# Substitutions in a minibinder against a Chitinophagaceae short-chain dehydrogenase

The target was a short-chain dehydrogenase from Chitinophagaceae.

Target sequence: MTTEQIEKFLEKNAIHETPVKVSFKTRKPVVGIFITKGDYSDLKSKNFWRIVGESNLESYSKSKDMNLARIFSGSEMTKLSIL

Starting minibinder sequence: HLQNLSDEELLRLLQQMAEQVFSVLRQLRQERQQEQQDQQRMQRLIRRMQRLVRRDRRIFRRLQRAYPNSRDVRIYLQVFENAVDYFEDEYINQ

Predicted complex (target, then binder):
Amino acid sequence: MTTEQIEKFLEKNAIHETPVKVSFKTRKPVVGIFITKGDYSDLKSKNFWRIVGESNLESYSKSKDMNLARIFSGSEMTKLSIL
Amino acid sequence: HLQNLSDEELLRLLQQMAEQVFSVLRQLRQERQQEQQDQQRMQRLIRRMQRLVRRDRRIFRRLQRAYPNSRDVRIYLQVFENAVDYFEDEYINQ
Repeated sequence: MTTEQIEKFLEKNAIHETPVKVSFKTRKPVVGIFITKGDYSDLKSKNFWRIVGESNLESYSKSKDMNLARIFSGSEMTKLSIL
Repeated sequence: HLQNLSDEELLRLLQQMAEQVFSVLRQLRQERQQEQQDQQRMQRLIRRMQRLVRRDRRIFRRLQRAYPNSRDVRIYLQVFENAVDYFEDEYINQ
């Protein structure tokens, strides 16, 4: 997906840490929350996205530790959907 | 030589490295979905990916030394390590 497609989806749908199912060309789907703080603008400019996976959501909600997130390539994403 | 790259050349190198990794991951997924008809092809792709991971780890070590303040190197390294973790969990660590 393009940067613009992903950003448009997030602006409409993933407000306030809403989980998103992310499908890929290269791996099994990920369910998680897109992080829009910190280095978001820099990552987005290269079509990269920081996502906290489902297994780390509780820890992230308590600590807001950015290290609980991983960086994914938007070019390898095929679909975004709200859960 | 990696030490004398312009910003554009460095970004192009990083993009090429990422594309090679994702290309092999796509091939591995396609082969697994075809269910197992050619175990030899799966093993060749796994070995190819392992060689690519070793090569790119060496390149990233050199890039970090040559460009210690590059945000692009730092970001692409994190993308790379996420891909490598997935590859090892899915195809190696069973």

All structures and binding changes described here were computed, and none was measured.

## Glutamine 15 to phenylalanine

Changing glutamine 15 to phenylalanine in the binder's first helix left predicted binding about the same. Neither the polar amide nor the aromatic ring made steady contact with the target. The starting design remained the template, the best design so far and the basis of the next variant.

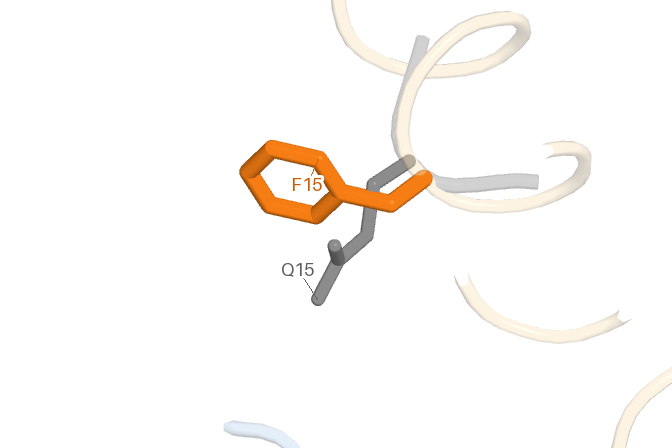
Glutamine 15 to phenylalanine, with the old side chain gray and the new one orange; target residues, blue in other close-ups, are too distant to appear. Each close-up shows one of several predicted models, with close polar atoms joined by dashes; only those that persist from model to model count as bonds in the text.

## Arginine 71 to histidine, valine 79 to tryptophan, aspartate 85 to glutamine

These substitutions in helix 3 were predicted to weaken binding. In the template, Arg71 and Asp85 formed salt bridges with target Asp42 and Arg70, respectively, while binder Val79 lay against target Phe48 and Ile71. The variant could not be placed reliably on the target. Lost charge pairing and crowding by tryptophan were both plausible causes.

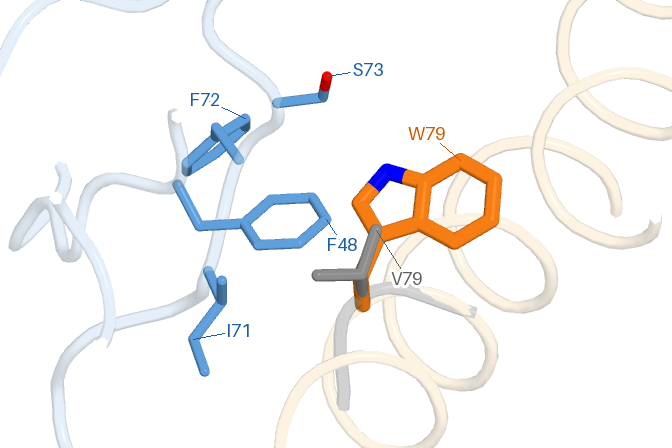
Valine 79 to tryptophan, overlaid on the template's pose, with target Phe48, Ile71, Phe72 and Ser73.

## Valine 84 to alanine

The substitution of valine 84 to alanine had little effect on predicted binding. Neither residue at this helix 3 position engaged the target steadily. Elsewhere, binder Tyr76 gained contact with target Lys46, and binder Asn82 a hydrogen bond to target Arg27, without evident benefit. The template was kept.

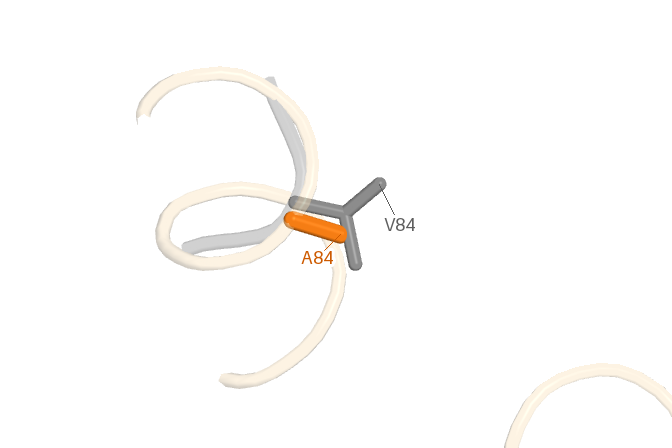
Valine 84 to alanine, with no target residue near enough to be drawn.

## Alanine 66 to asparagine

Predicted binding was essentially unchanged by alanine 66 to asparagine, which was not carried forward. This helix 2 position had no stable target contact before or after, so the added amide apparently found no partner across the interface.

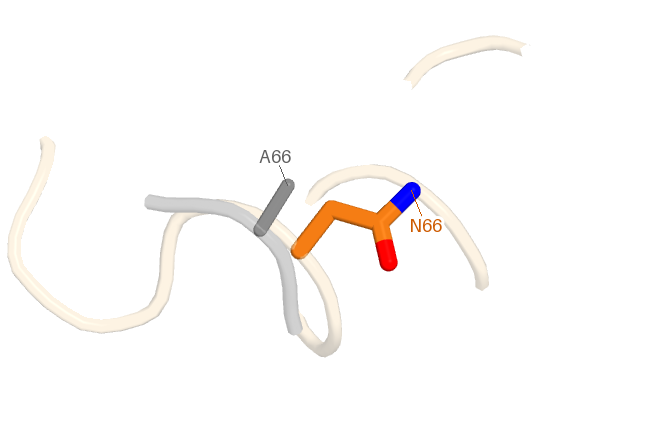
Alanine 66 to asparagine, with no target residue in range.

## Tyrosine 86 to aspartate, glutamate 90 to tryptophan

This pair, near the end of helix 3, was predicted to weaken binding. Binder Tyr86 had rested against target Arg27 and hydrogen-bonded to the backbone of target Lys28, whose side chain formed a salt bridge with binder Glu90. No dependable complex emerged for the variant. Aspartate lacks tyrosine's reach and tryptophan lacks glutamate's charge, so either could have loosened the hold on this target loop.

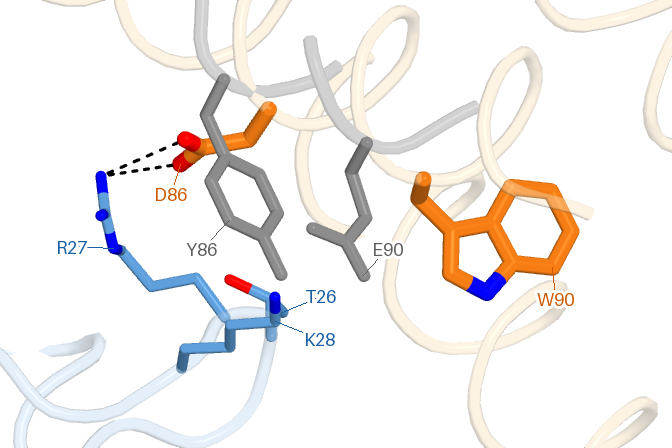
Tyrosine 86 to aspartate and glutamate 90 to tryptophan, with target Thr26, Arg27 and Lys28.

## Tyrosine 76 to valine

Changing tyrosine 76 to valine in helix 3 was predicted to neither strengthen nor weaken binding appreciably, and the template stood. Both side chains contacted target Phe48, suggesting that a smaller nonpolar group sufficed and that the tyrosine hydroxyl contributed little.

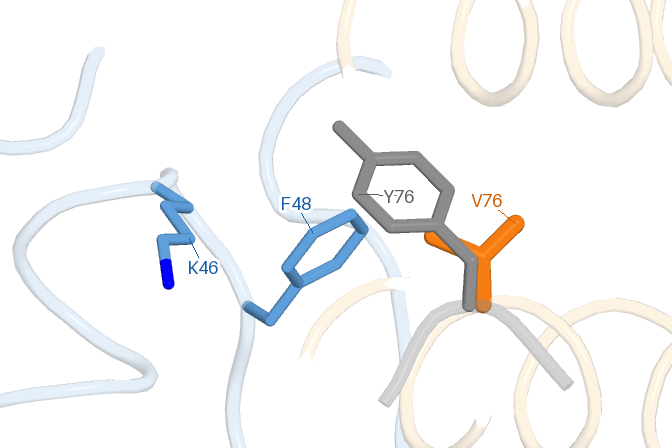
Tyrosine 76 to valine, beside target Lys46 and Phe48.

## Arginine 26 to histidine, asparagine 82 to tryptophan, tyrosine 86 to aspartate

Weaker binding was predicted for this combination. Binder Arg26, in helix 1, had contacted target Lys25 and Thr26 and paired with target Glu76. Binder Asn82 had fitted against target Arg70 and Phe72 while hydrogen-bonding to the backbone of target Ile71, an arrangement that tryptophan was unlikely to reproduce. The variant's placement was uncertain. Binder Asp86 had now appeared in two unfavorable variants, but never alone, so its share of the loss was unknown.

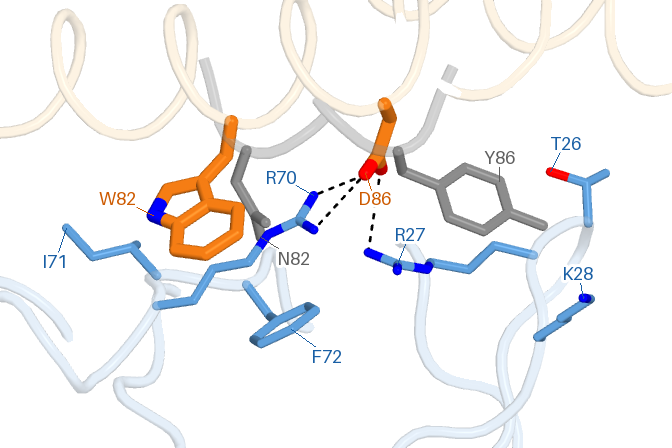
Asparagine 82 to tryptophan and tyrosine 86 to aspartate, with target Thr26, Arg27, Lys28, Arg70, Ile71 and Phe72.

## Arginine 26 to leucine, tyrosine 76 to phenylalanine, glutamine 78 to glutamate

Together, these substitutions were predicted to strengthen binding, and the variant became the template. Binder Glu78 kept glutamine's contact with target Ile71 and added a salt bridge to target Arg50, while binder Phe76 stayed against target Phe48. Binder Leu26 still touched target Thr26 but gave up arginine's contacts with target Lys25 and Glu76.

Elsewhere, binder Arg29 gained packing and a backbone hydrogen bond with target Lys25, binder Asn82 bonded to target Arg27, and binder Phe22 lost contact with target Ser73. The new charge pair was a plausible source of the gain, although no variant isolated it.

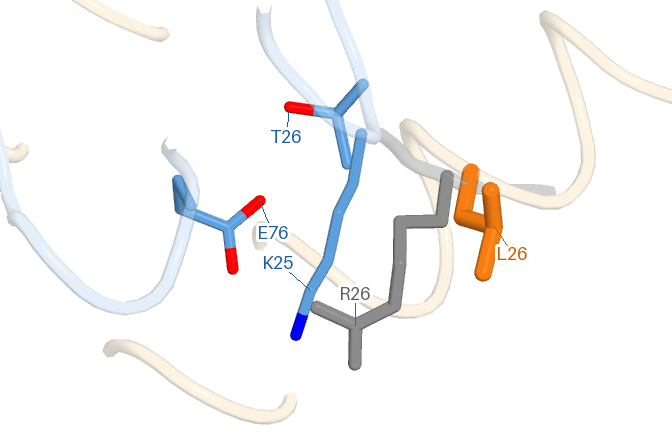
Arginine 26 to leucine, with target Lys25, Thr26 and Glu76.

## Phenylalanine 22 to threonine, isoleucine 75 to tryptophan, tyrosine 86 to phenylalanine

Relative to the new template, this set was predicted to weaken binding. Binder Phe22, in helix 1, had lain against target Thr26 and Glu76, and binder Ile75 against the hydrophobic target residues Leu43, Phe48 and Ile71. With no trustworthy arrangement for the variant, the possible causes included a loss of packing surface at binder position 22, excess bulk at 75 and removal of the hydroxyl at 86.

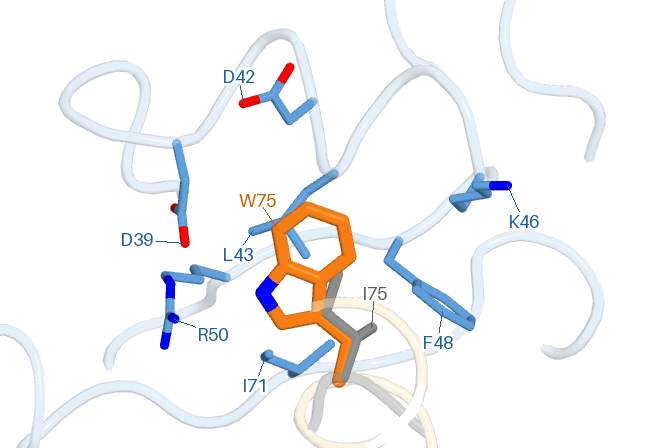
Isoleucine 75 to tryptophan, among target residues including Leu43, Phe48 and Ile71.

## Phenylalanine 22 to isoleucine, arginine 71 to methionine

Predicted binding weakened with this pair. Binder Ile22 reached target Glu76 but no longer Thr26, and neutral binder Met71 touched target Asp42 without the former salt bridge. Binder Leu26, Arg29 and Asp72 also lost packing against target Thr26, Lys25 and Lys46, respectively. Both contacting helices thus appeared to sit less closely, though the effects of the two substitutions could not be separated.

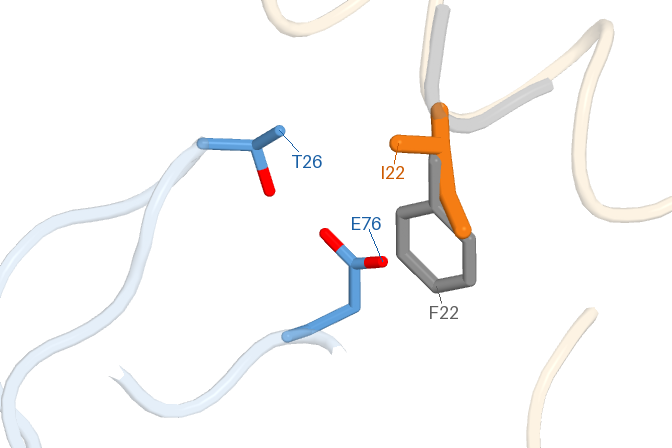
Phenylalanine 22 to isoleucine, with target Thr26 and Glu76.

## Phenylalanine 22 to serine, aspartate 72 to phenylalanine

These substitutions were predicted to weaken binding. Binder Asp72, in helix 3, had formed a salt bridge with target Lys46 that phenylalanine could not supply, and serine offered far less surface than binder Phe22 to target Thr26 and Glu76. Either loss might have mattered, but the modelled complex was too uncertain to tell.

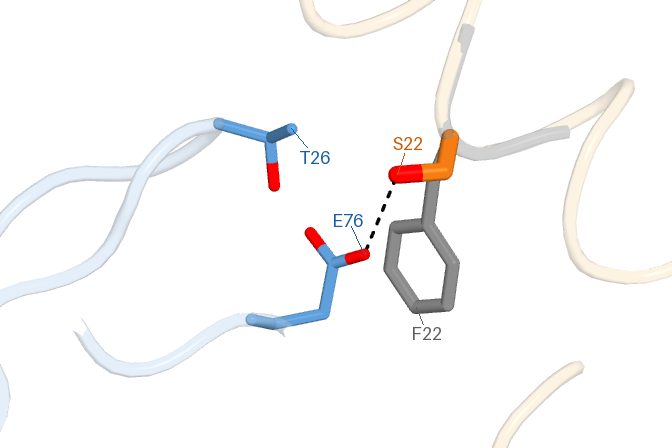
Phenylalanine 22 to serine, with target Thr26 and Glu76.

## Leucine 25 to phenylalanine, glutamate 78 to proline, glutamate 81 to aspartate

This combination was predicted to weaken binding greatly. In the template, Leu25 of helix 1 lay against target Thr26, while binder Glu78 paired with target Arg50 and binder Glu81 only grazed target Arg70. The variant had no well-defined position on the target. Proline removed a paired charge and may have distorted helix 3, and the larger ring at binder position 25 may have fitted poorly.

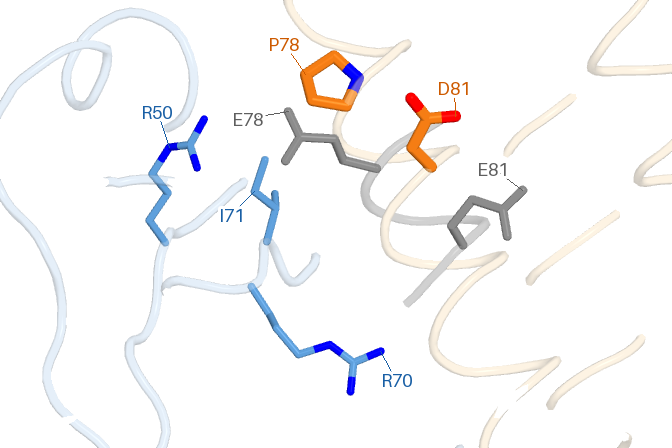
Glutamate 78 to proline and glutamate 81 to aspartate, with target Arg50, Arg70 and Ile71.

## Leucine 25 to tyrosine

On its own, leucine 25 to tyrosine was predicted to weaken binding sharply. Leucine had contacted only target Thr26, yet replacing it left no credible bound arrangement. The likely inference was that this site needed leucine's particular size and nonpolar shape, which a long, rigid phenol could not match.

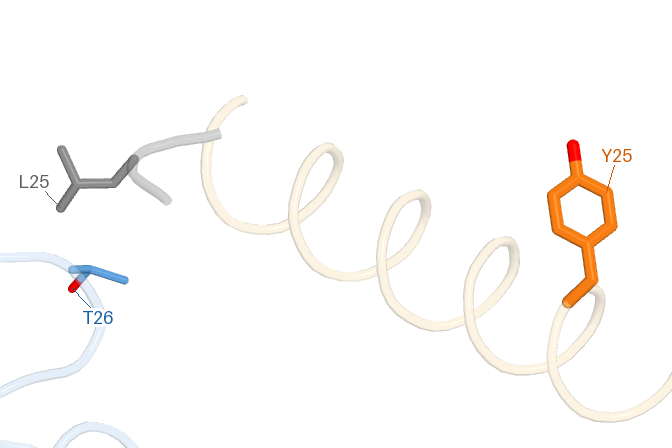
Leucine 25 to tyrosine, overlaid on the template's pose, with target Thr26.

## Leucine 25 to lysine, aspartate 72 to histidine

Much weaker binding was predicted for this pair. Lysine introduced a charge where binder Leu25 had met target Thr26, and histidine removed the acidic partner of target Lys46. The new contacts could not be established, but the result was consistent with a need for leucine's fit at binder position 25.

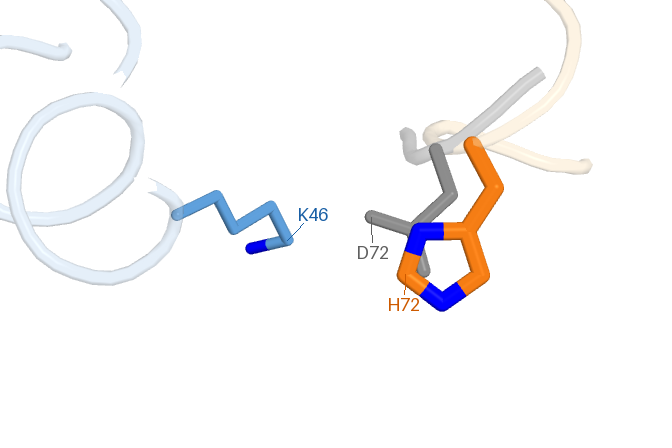
Aspartate 72 to histidine, with target Lys46.

## Glutamine 15 to phenylalanine, leucine 77 to arginine

This pair was predicted to strengthen binding greatly, and both substitutions entered the template. Binder Phe15 brushed target Lys46 and Phe48, where glutamine had made no steady contact. Position 77, in binder helix 3, lacked steady target contact with either side chain. Binder Phe22 regained target Ser73 and binder Leu26 reached target Lys25, although binder Asp72 came near the like-charged target Asp42. These modest shifts did not fully explain the size of the gain.

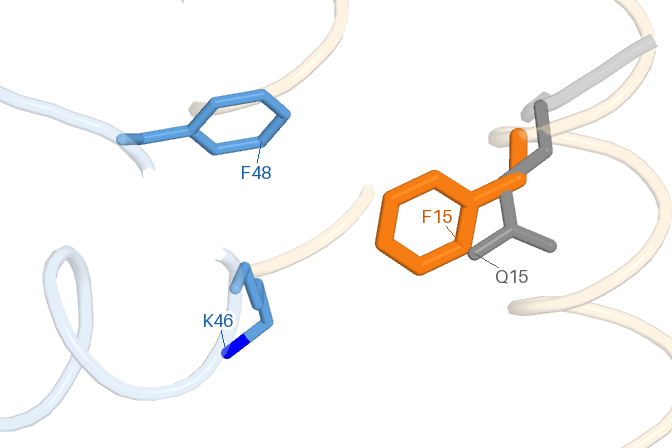
Glutamine 15 to phenylalanine, with target Lys46 and Phe48.

## Phenylalanine 15 to glutamine

Reverting phenylalanine 15 to glutamine, with binder Arg77 retained, was predicted to weaken binding greatly. The light contacts with target Lys46 and Phe48 disappeared, as did the packing of binder Phe22 against target Ser73 and of binder Leu26 and Arg29 against target Lys25.

Phe15 therefore stayed in the template, where it may have helped seat helix 1. Because it had made little difference in the starting design, its value apparently depended on binder Arg77, on the substitutions at 26, 76 and 78, or on some combination.

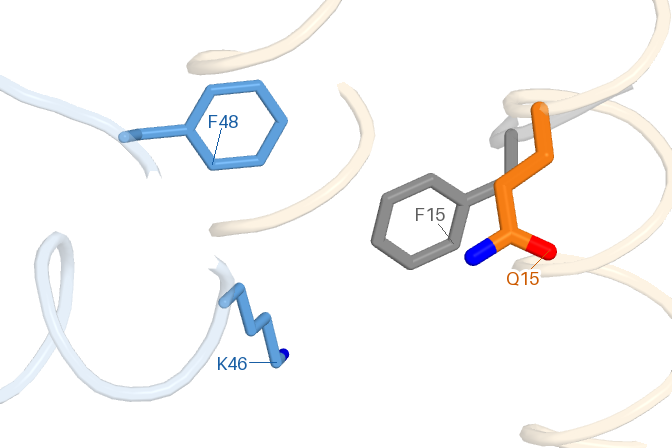
Phenylalanine 15 to glutamine, with target Lys46 and Phe48.

## Leucine 25 to proline, isoleucine 75 to leucine

Predicted binding fell steeply with these substitutions, and the template was retained. Binder Pro25 still touched target Thr26, and binder Leu75 still met target Leu43 and Phe48. However, binder Arg29 lost its packing against target Lys25 and Thr26 and its hydrogen bond to the backbone of target Arg27. New contacts from binder Arg71 to target Asp39 and binder Tyr86 to target Lys28 did not compensate. Proline may have disturbed helix 1 a turn before Arg29, although it was not tested alone.

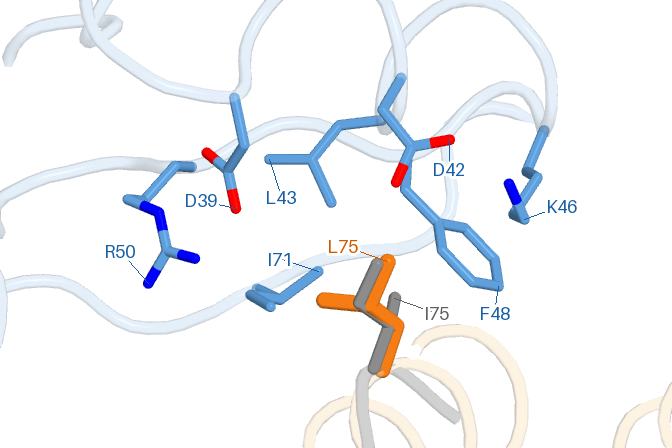
Isoleucine 75 to leucine, among target residues including Leu43, Phe48 and Ile71.

## Alanine 18 to leucine

Changing alanine 18 to leucine in helix 1 was predicted to strengthen binding, and the substitution was kept. Alanine had made no steady contact, whereas leucine reached target Phe48, and binder Phe15 now also settled against that ring. The longer side chain probably helped by burying more of this hydrophobic surface.

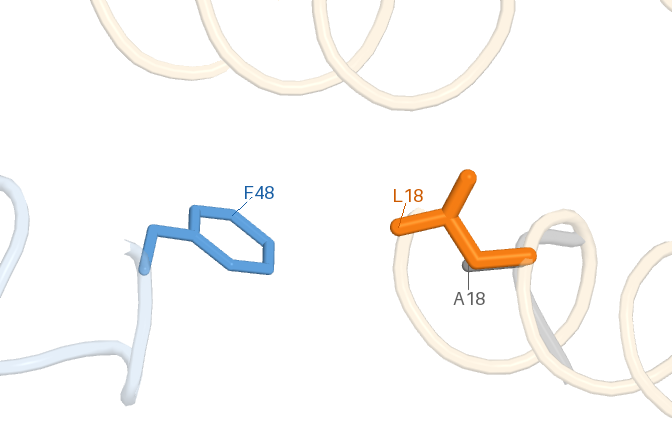
Alanine 18 to leucine, with target Phe48.

## The final design and the target's preferences

The best design overall carried Phe15, Leu18, Leu26, Phe76, Arg77 and Glu78. It was predicted to bind far more strongly than the starting design, through a confidently modelled interface.

Final sequence: HLQNLSDEELLRLLFQMLEQVFSVLLQLRQERQQEQQDQQRMQRLIRRMQRLVRRDRRIFRRLQRAYPNSRDVRIFREVFENAVDYFEDEYINQ

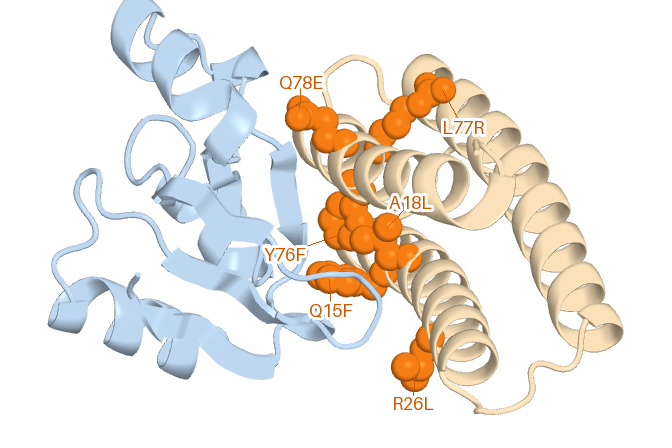
The final complex, with the target pale blue, the binder pale orange and side chains that differ from the start as orange spheres.

The predictions favored a binder that surrounded target Phe48 with nonpolar side chains: Phe15 and Leu18 from helix 1, and Ile75, Phe76 and Val79 from helix 3. At the target loop around Thr26, they favored leucine at binder position 25, with binder Phe22 and Leu26 packing nearby and binder Arg29 hydrogen-bonding to the target backbone. Single substitutions supported the choices at binder positions 15, 18 and 25, while the other preferences rested largely on contacts and combined changes.

Along helix 3, the favored design matched basic target residues with acids: binder Asp72, Glu78, Asp85 and Glu90 paired with target Lys46, Arg50, Arg70 and Lys28, respectively. Binder Asn82 and Tyr86 supplied hydrogen bonds to the target backbone.

The predictions disfavored variants that replaced binder Leu25, shrank Phe22, removed those acids, introduced tryptophan at binder positions 75, 79 or 82, or put proline in a contacting helix. They favored preserving these contacts while extending nonpolar coverage of target Phe48.